The target was the bacterial HpcH/HpaI aldolase.

Target sequence: MTTFDDRENAFEAKFARDENLRFTATARRNRYLGVWAAEKLGLSGPDADAYVKDVIRSDFLEPGDEDVIAKVLTDFKAKGVPVEDKELRRKLLELTGQALAEIEAGK

Starting minibinder sequence: SMELVRDLLADFLYVVETAIEYAVELLGNLVEAVRRAIREGTEESVREAERAYDRYIMLLRNQERSNRDTLNRIMEKYREAMQ

Structure prediction before any mutation:
Amino acid sequence: MTTFDDRENAFEAKFARDENLRFTATARRNRYLGVWAAEKLGLSGPDADAYVKDVIRSDFLEPGDEDVIAKVLTDFKAKGVPVEDKELRRKLLELTGQALAEIEAGK
Amino acid sequence: SMELVRDLLADFLYVVETAIEYAVELLGNLVEAVRRAIREGTEESVREAERAYDRYIMLLRNQERSNRDTLNRIMEKYREAMQ
């Protein structure tokens, strides 16, 4: 049985490791989001590849996920893709979880 | 595993290549904004050039920090794989 202090220290170490994994997973998550969004927009080949890069770079200048979300949502509205803010945010969480799981499993 | 390390390096390379392409674009935007400010000399055109410069510098700073952190993480995985 771990003591209270040992349990607290283990929890803090795991939380810190999870934070670092989220940072590492962001690049992969953004690539996956770009691929999924390109498909929803009807893009293929070089046009889809370019769109994926557009999504990735939308996250380069400001911290957080809001610029990525805003970009994809704007593009969806312009093309009449019926995906709303709430659904897009759920997809983003799903892809983040997928990226984290893949990185963790490779250990 | 070396498969994980290779996958992470591929992710890293893709981000770096994308950032290089974007940096070239932002630098081109800066050059054009400065030329416009020289031509027009308005407060708006000077502020636009300042914003273009800020975006370019912000990209460089963010990518330097992010790339350093990411590469350090990948090297940790590499060392673990070699044990």

All structures and outcomes described here were computed predictions, and none was confirmed by experiment.

## Variant 1: L4R

The starting design served as the first incumbent, the best design so far. L4R replaced a leucine in its first helix that rested against target G106. Owing to this change, the complex was predicted to weaken. The arginine still reached G106 but lay near target R28, suggesting charge repulsion. Binder S1 also lost its hydrogen bond to G106, and binder E21 its packing against target K53.

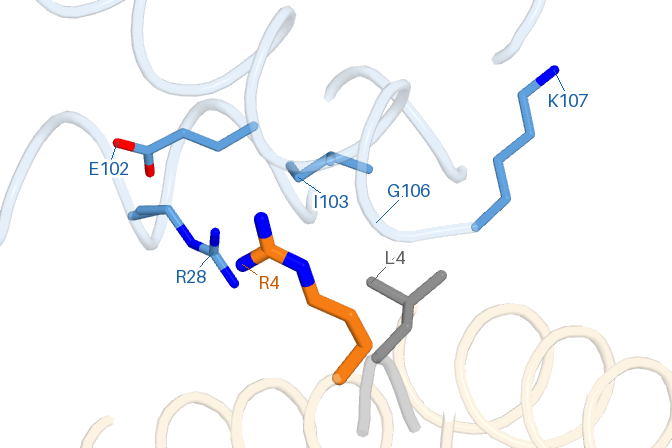
L4R with target R28, I103 and G106, showing the old side chain in gray, the new one in orange and target residues in blue. These views use one predicted model apiece and draw its polar contacts as dashes; the description keeps to bonds found in a majority of the models.

## Variant 2: S1L

S1L replaced the binder's N-terminal serine, which hydrogen-bonded to the backbone of target G106. The predicted consequence was weaker binding. Leucine found no lasting partner, and binder D69 lost contact with target F23. The serine's hydrogen bond may have helped to tether this end of the binder.

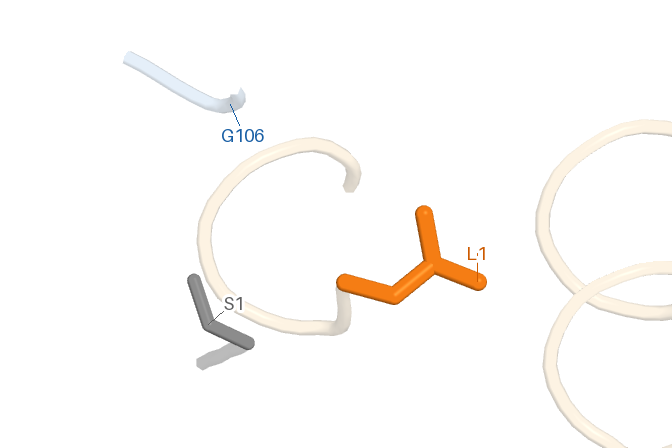
S1L with target G106.

## Variant 3: S1Y, Y22G and R73M

Before these changes, binder S1 bonded to target G106, Y22 lay against target R57 and L61, and R73 grazed target N20. Grafting S1Y, Y22G and R73M onto the incumbent greatly loosened its predicted grip. No reliable binding arrangement emerged. Glycine removed an aromatic contact and tends to destabilize helices, making it a plausible cause, but the changes were not tested separately.

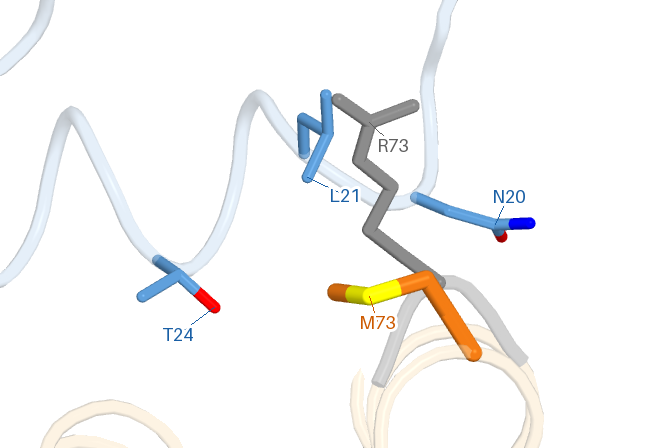
R73M with target N20, L21 and T24.

## Variant 4: N62Y

N62Y replaced an asparagine in the binder's second helix that hydrogen-bonded to the backbone of target F60 and L61. According to the model, it probably impaired recognition severely. The binder could no longer be placed with confidence. A compact amide presumably suited these backbone groups, whereas tyrosine was likely too long and bulky to reproduce the bonds.

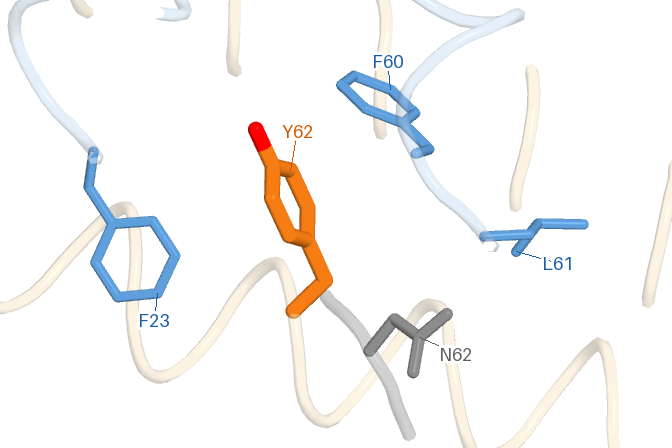
N62Y with target F23, F60 and L61.

## Variant 5: E21R

E21R reversed the charge of a first-helix glutamate that lay along target K53 and formed a salt bridge with it. The variant was predicted to associate less readily than the incumbent. Arginine put a positive charge beside K53, and binder S1 lost its hydrogen bond. An attraction had probably become a repulsion.

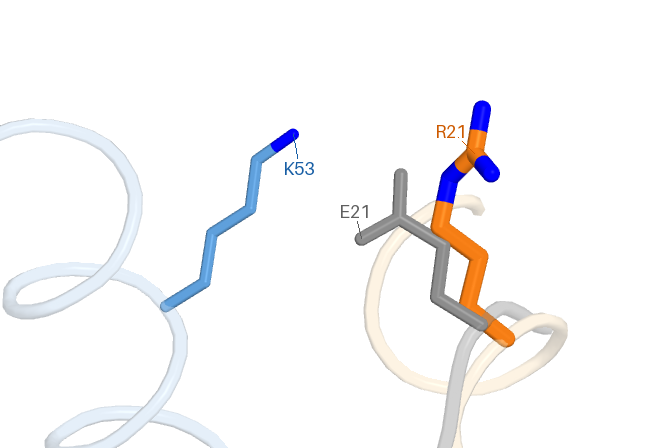
E21R with target K53.

## Variant 6: Y14D

Y14D replaced a first-helix tyrosine nestled among target R31, V52, K53 and I56. The computed verdict was strongly destabilizing for binding. The position of the binder became uncertain. Beyond offering little nonpolar surface, aspartate may have been costly because it brought a negative charge to a partly hydrophobic patch near target D49.

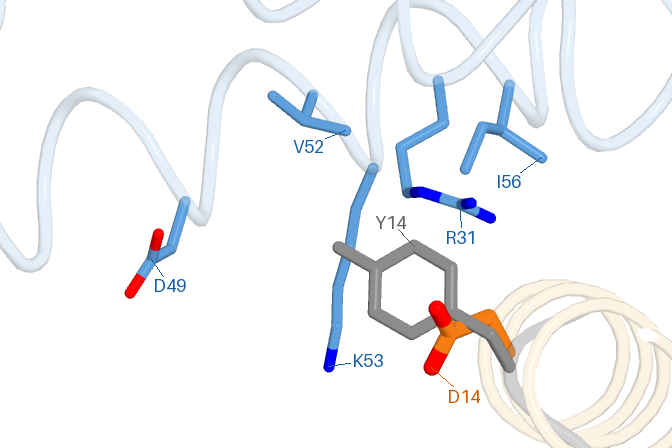
Y14D with target R31, D49, V52, K53 and I56.

## Variant 7: D11R

D11R replaced the first-helix aspartate that formed salt bridges with target R28 and R31. Owing to this change, the modelled complex weakened sharply. It yielded no dependable pose. The likely explanation was that a cluster of target arginines lost its counter-charge and faced another positive group instead.

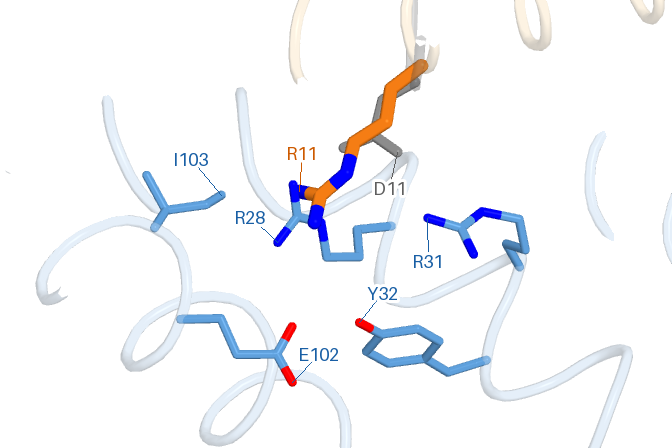
D11R, laid onto the incumbent's pose, with target R28, R31 and Y32.

## Variant 8: M58L

M58L replaced a second-helix methionine in contact with target L61. The predicted consequence was essentially preserved binding. Leucine made the same contact, suggesting that either nonpolar chain could cover L61. The change was not carried forward.

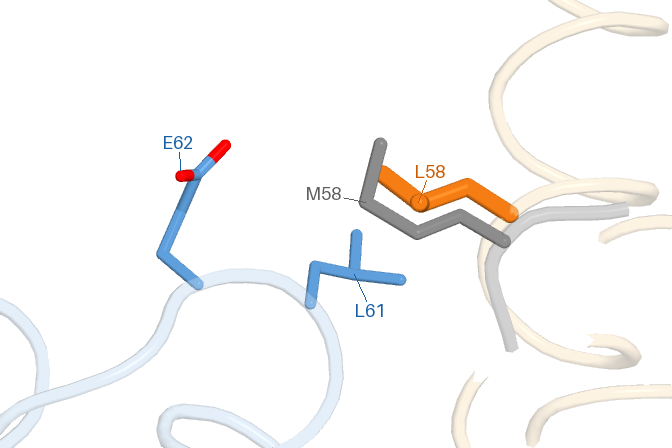
M58L with target L61 and E62.

## Variant 9: E25Q

E25Q neutralized the first-helix glutamate that formed a salt bridge with target R57. Introducing it into the incumbent loosened the predicted grip on the target. Glutamine still hydrogen-bonded to R57, while binder S1 lost its bond to target G106. Because glutamine and glutamate are similar in shape, the charge itself probably mattered.

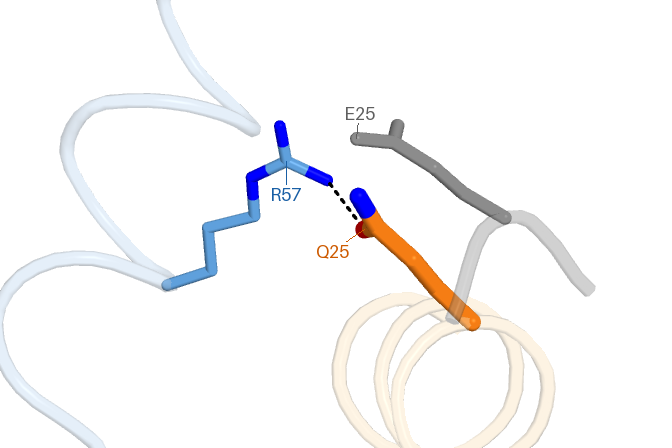
E25Q with target R57.

## Variant 10: Y14N, Q63R and K77L

In the incumbent, Y14 contacted target R31, V52, K53 and I56, Q63 lay against target F60, and K77 had no consistent partner. In the model, Y14N, Q63R and K77L together probably left recognition about intact, and the starting design remained the incumbent.

Binder N14 only brushed target K53 and I56, R63 kept the contact with target F60, and L77 just reached target I103. Binder E21 no longer packed against K53. The ring at position 14 thus appeared dispensable, with a neutral amide tolerated better than aspartate, although the accompanying changes could have masked a loss.

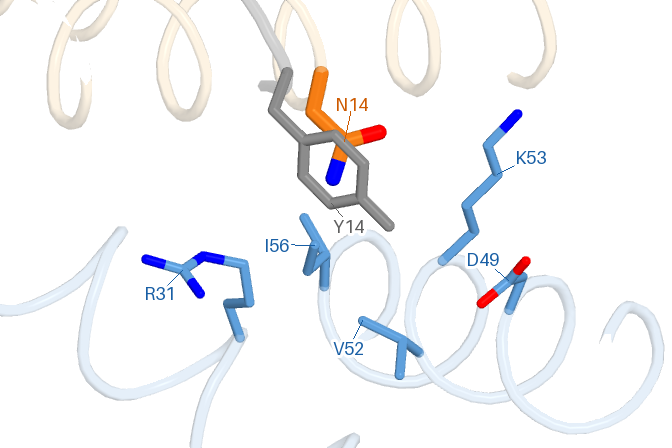
Y14N with target R31, V52, K53 and I56.

## Variant 11: Y14L

Y14L put an aliphatic side chain where the binder's tyrosine met target R31, V52, K53 and I56. This variant was predicted to associate more readily and became the incumbent. Leucine retained all of these partners except V52, and binder T18 gained a contact with target R57. A compact nonpolar group probably fitted I56 and the hydrocarbon stems of R31 and K53 better than the larger ring or the short polar residues had.

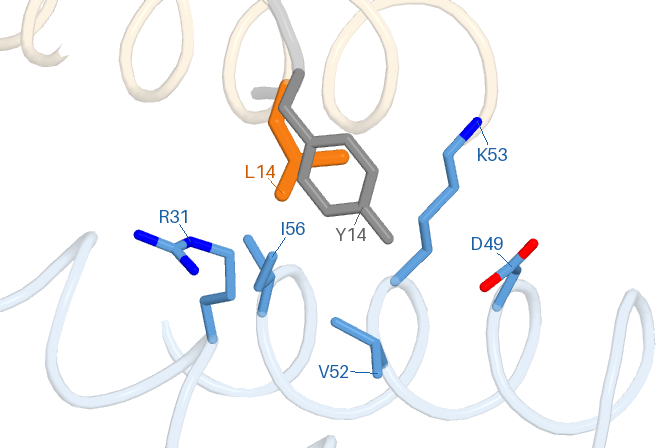
Y14L with target R31, V52, K53 and I56.

## Variant 12: Q63Y

With Y14L in place, Q63Y replaced the second-helix glutamine that leaned on target F60. The change was computed to be strongly destabilizing for binding. Tyrosine made no sustained contact, and binder D69 parted from target F23, although binder R65 gained a salt bridge with target E19. Since glutamine and arginine had both reached F60, the site may have required a slender, flexible chain rather than a rigid ring.

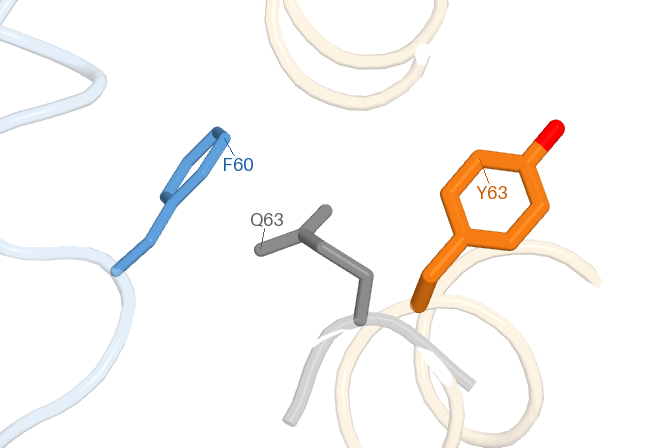
Q63Y with target F60.

## Variant 13: T18W, E21W and Y22G

These changes all fell in the binder's first helix, where T18 touched target K53, I56, R57 and F60, E21 paired with target K53, and Y22 covered target R57 and L61. Owing to the combination, the complex was predicted to weaken greatly. No credible placement was found. Crowding by the tryptophans, loss of the salt bridge and the glycine substitution could each have contributed. Y22G had also featured in variant 3 but was never examined alone.

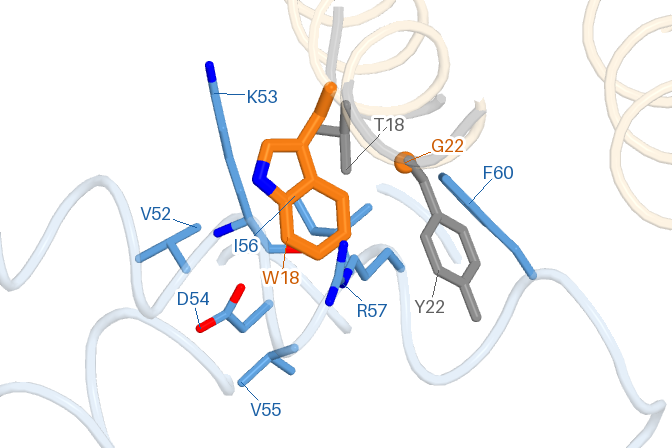
T18W and Y22G, laid onto the incumbent's pose, with target K53, I56, R57 and F60.

## Variant 14: R73F

R73F replaced a second-helix arginine that, in the incumbent, rested on target N20 and L21. The predicted consequence was stronger binding, and the change was carried forward with Y14L. Phenylalanine kept those contacts and extended to target T24 and I103, so the ring probably filled a largely nonpolar patch more fully. The gain came even though binder K77 now lay near the like charge of target R17 and binder E21 lost its packing against target K53.

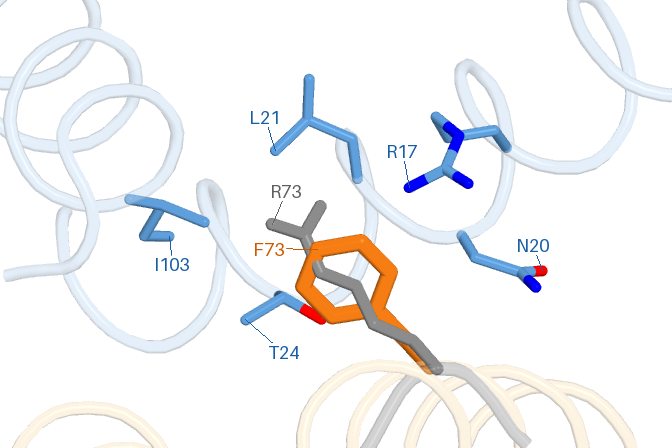
R73F with target N20, L21, T24 and I103.

## Variant 15: T18E

T18E replaced the binder threonine surrounded by target K53, I56, R57 and F60. Grafting it onto the incumbent loosened the modelled grip by a large margin. Glutamate formed a salt bridge with R57 and still touched K53 and F60, but left I56. Binder Y22 gained contact with target F60, while binder E21 lost its salt bridge to target K53. The new ion pair apparently could not repay these losses and the probable cost of enclosing a charge in a snug site.

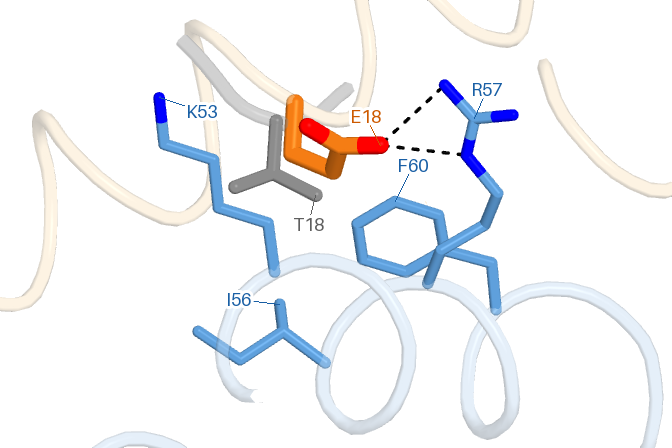
T18E with target K53, I56, R57 and F60.

## Variant 16: M58R, D69A and F73Y

In the binder's second helix, M58 touched target L61, D69 lay on target N20 and F23 near the like charge of target E19, and F73 contacted target N20, L21, T24 and I103. According to the model, M58R, D69A and F73Y together probably enhanced recognition, and this variant became the incumbent.

Each new residue kept its predecessor's packing partners. Binder R58 added a salt bridge with target E62, and A69 removed the negative charge near target E19. Binder E21 again lay along target K53, and binder K77 was no longer close to target R17. Better charge matching was a plausible reason, but no single change could be credited.

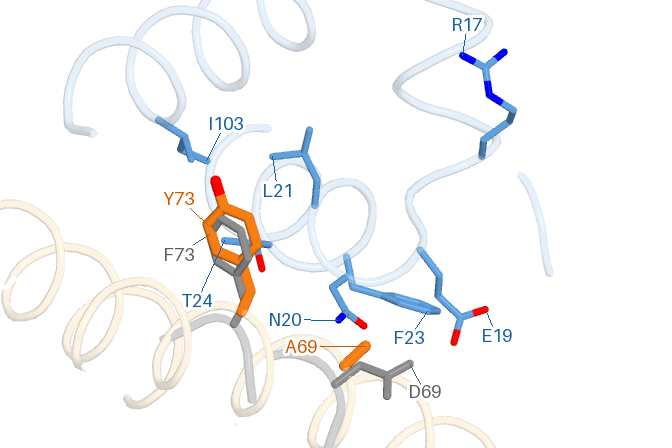
F73Y and D69A with target E19, N20, L21, F23, T24 and I103.

## Final design and target preferences

The best design overall was variant 16, which carried Y14L, M58R, D69A and R73Y relative to the start. It was predicted to bind far better than the starting design, and its interface was modelled with confidence.

Final sequence: SMELVRDLLADFLLVVETAIEYAVELLGNLVEAVRRAIREGTEESVREAERAYDRYIRLLRNQERSNRATLNYIMEKYREAMQ

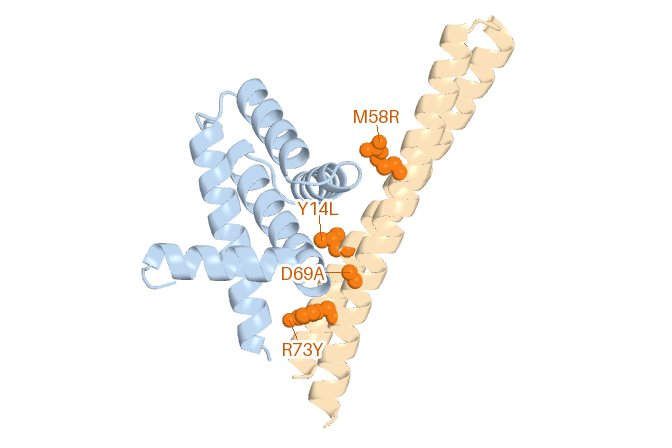
The whole final complex, with the target in pale blue, the binder in pale orange and side chains that differ from the start as orange spheres.

The predictions favored a first helix whose acidic residues met the target's positive charges: D11 opposite target R28 and R31, E21 opposite target K53, and E25 opposite target R57. Between them, they favored a compact hydrophobic residue at binder position 14 and a small, uncharged one at 18. Target F60 and L61 formed the center of the interface, enclosed by binder V15, T18, A19, Y22, L59 and Q63, with their backbone held by binder N62.

Along the second helix, the predictions favored a flexible chain at position 63 and an aromatic ring at 73 spanning target N20, L21, T24 and I103. Arginine at 58, facing target E62, and alanine at 69, near target E19, were supported only as part of a combination.

The changes to avoid, on these predictions, were positive charges at binder positions 4, 11 and 21, negative charges at 14 and 18, loss of the charge at 25, tyrosine at 62 or 63, and leucine in place of the N-terminal serine. Glycine at 22 was suspect, though never isolated.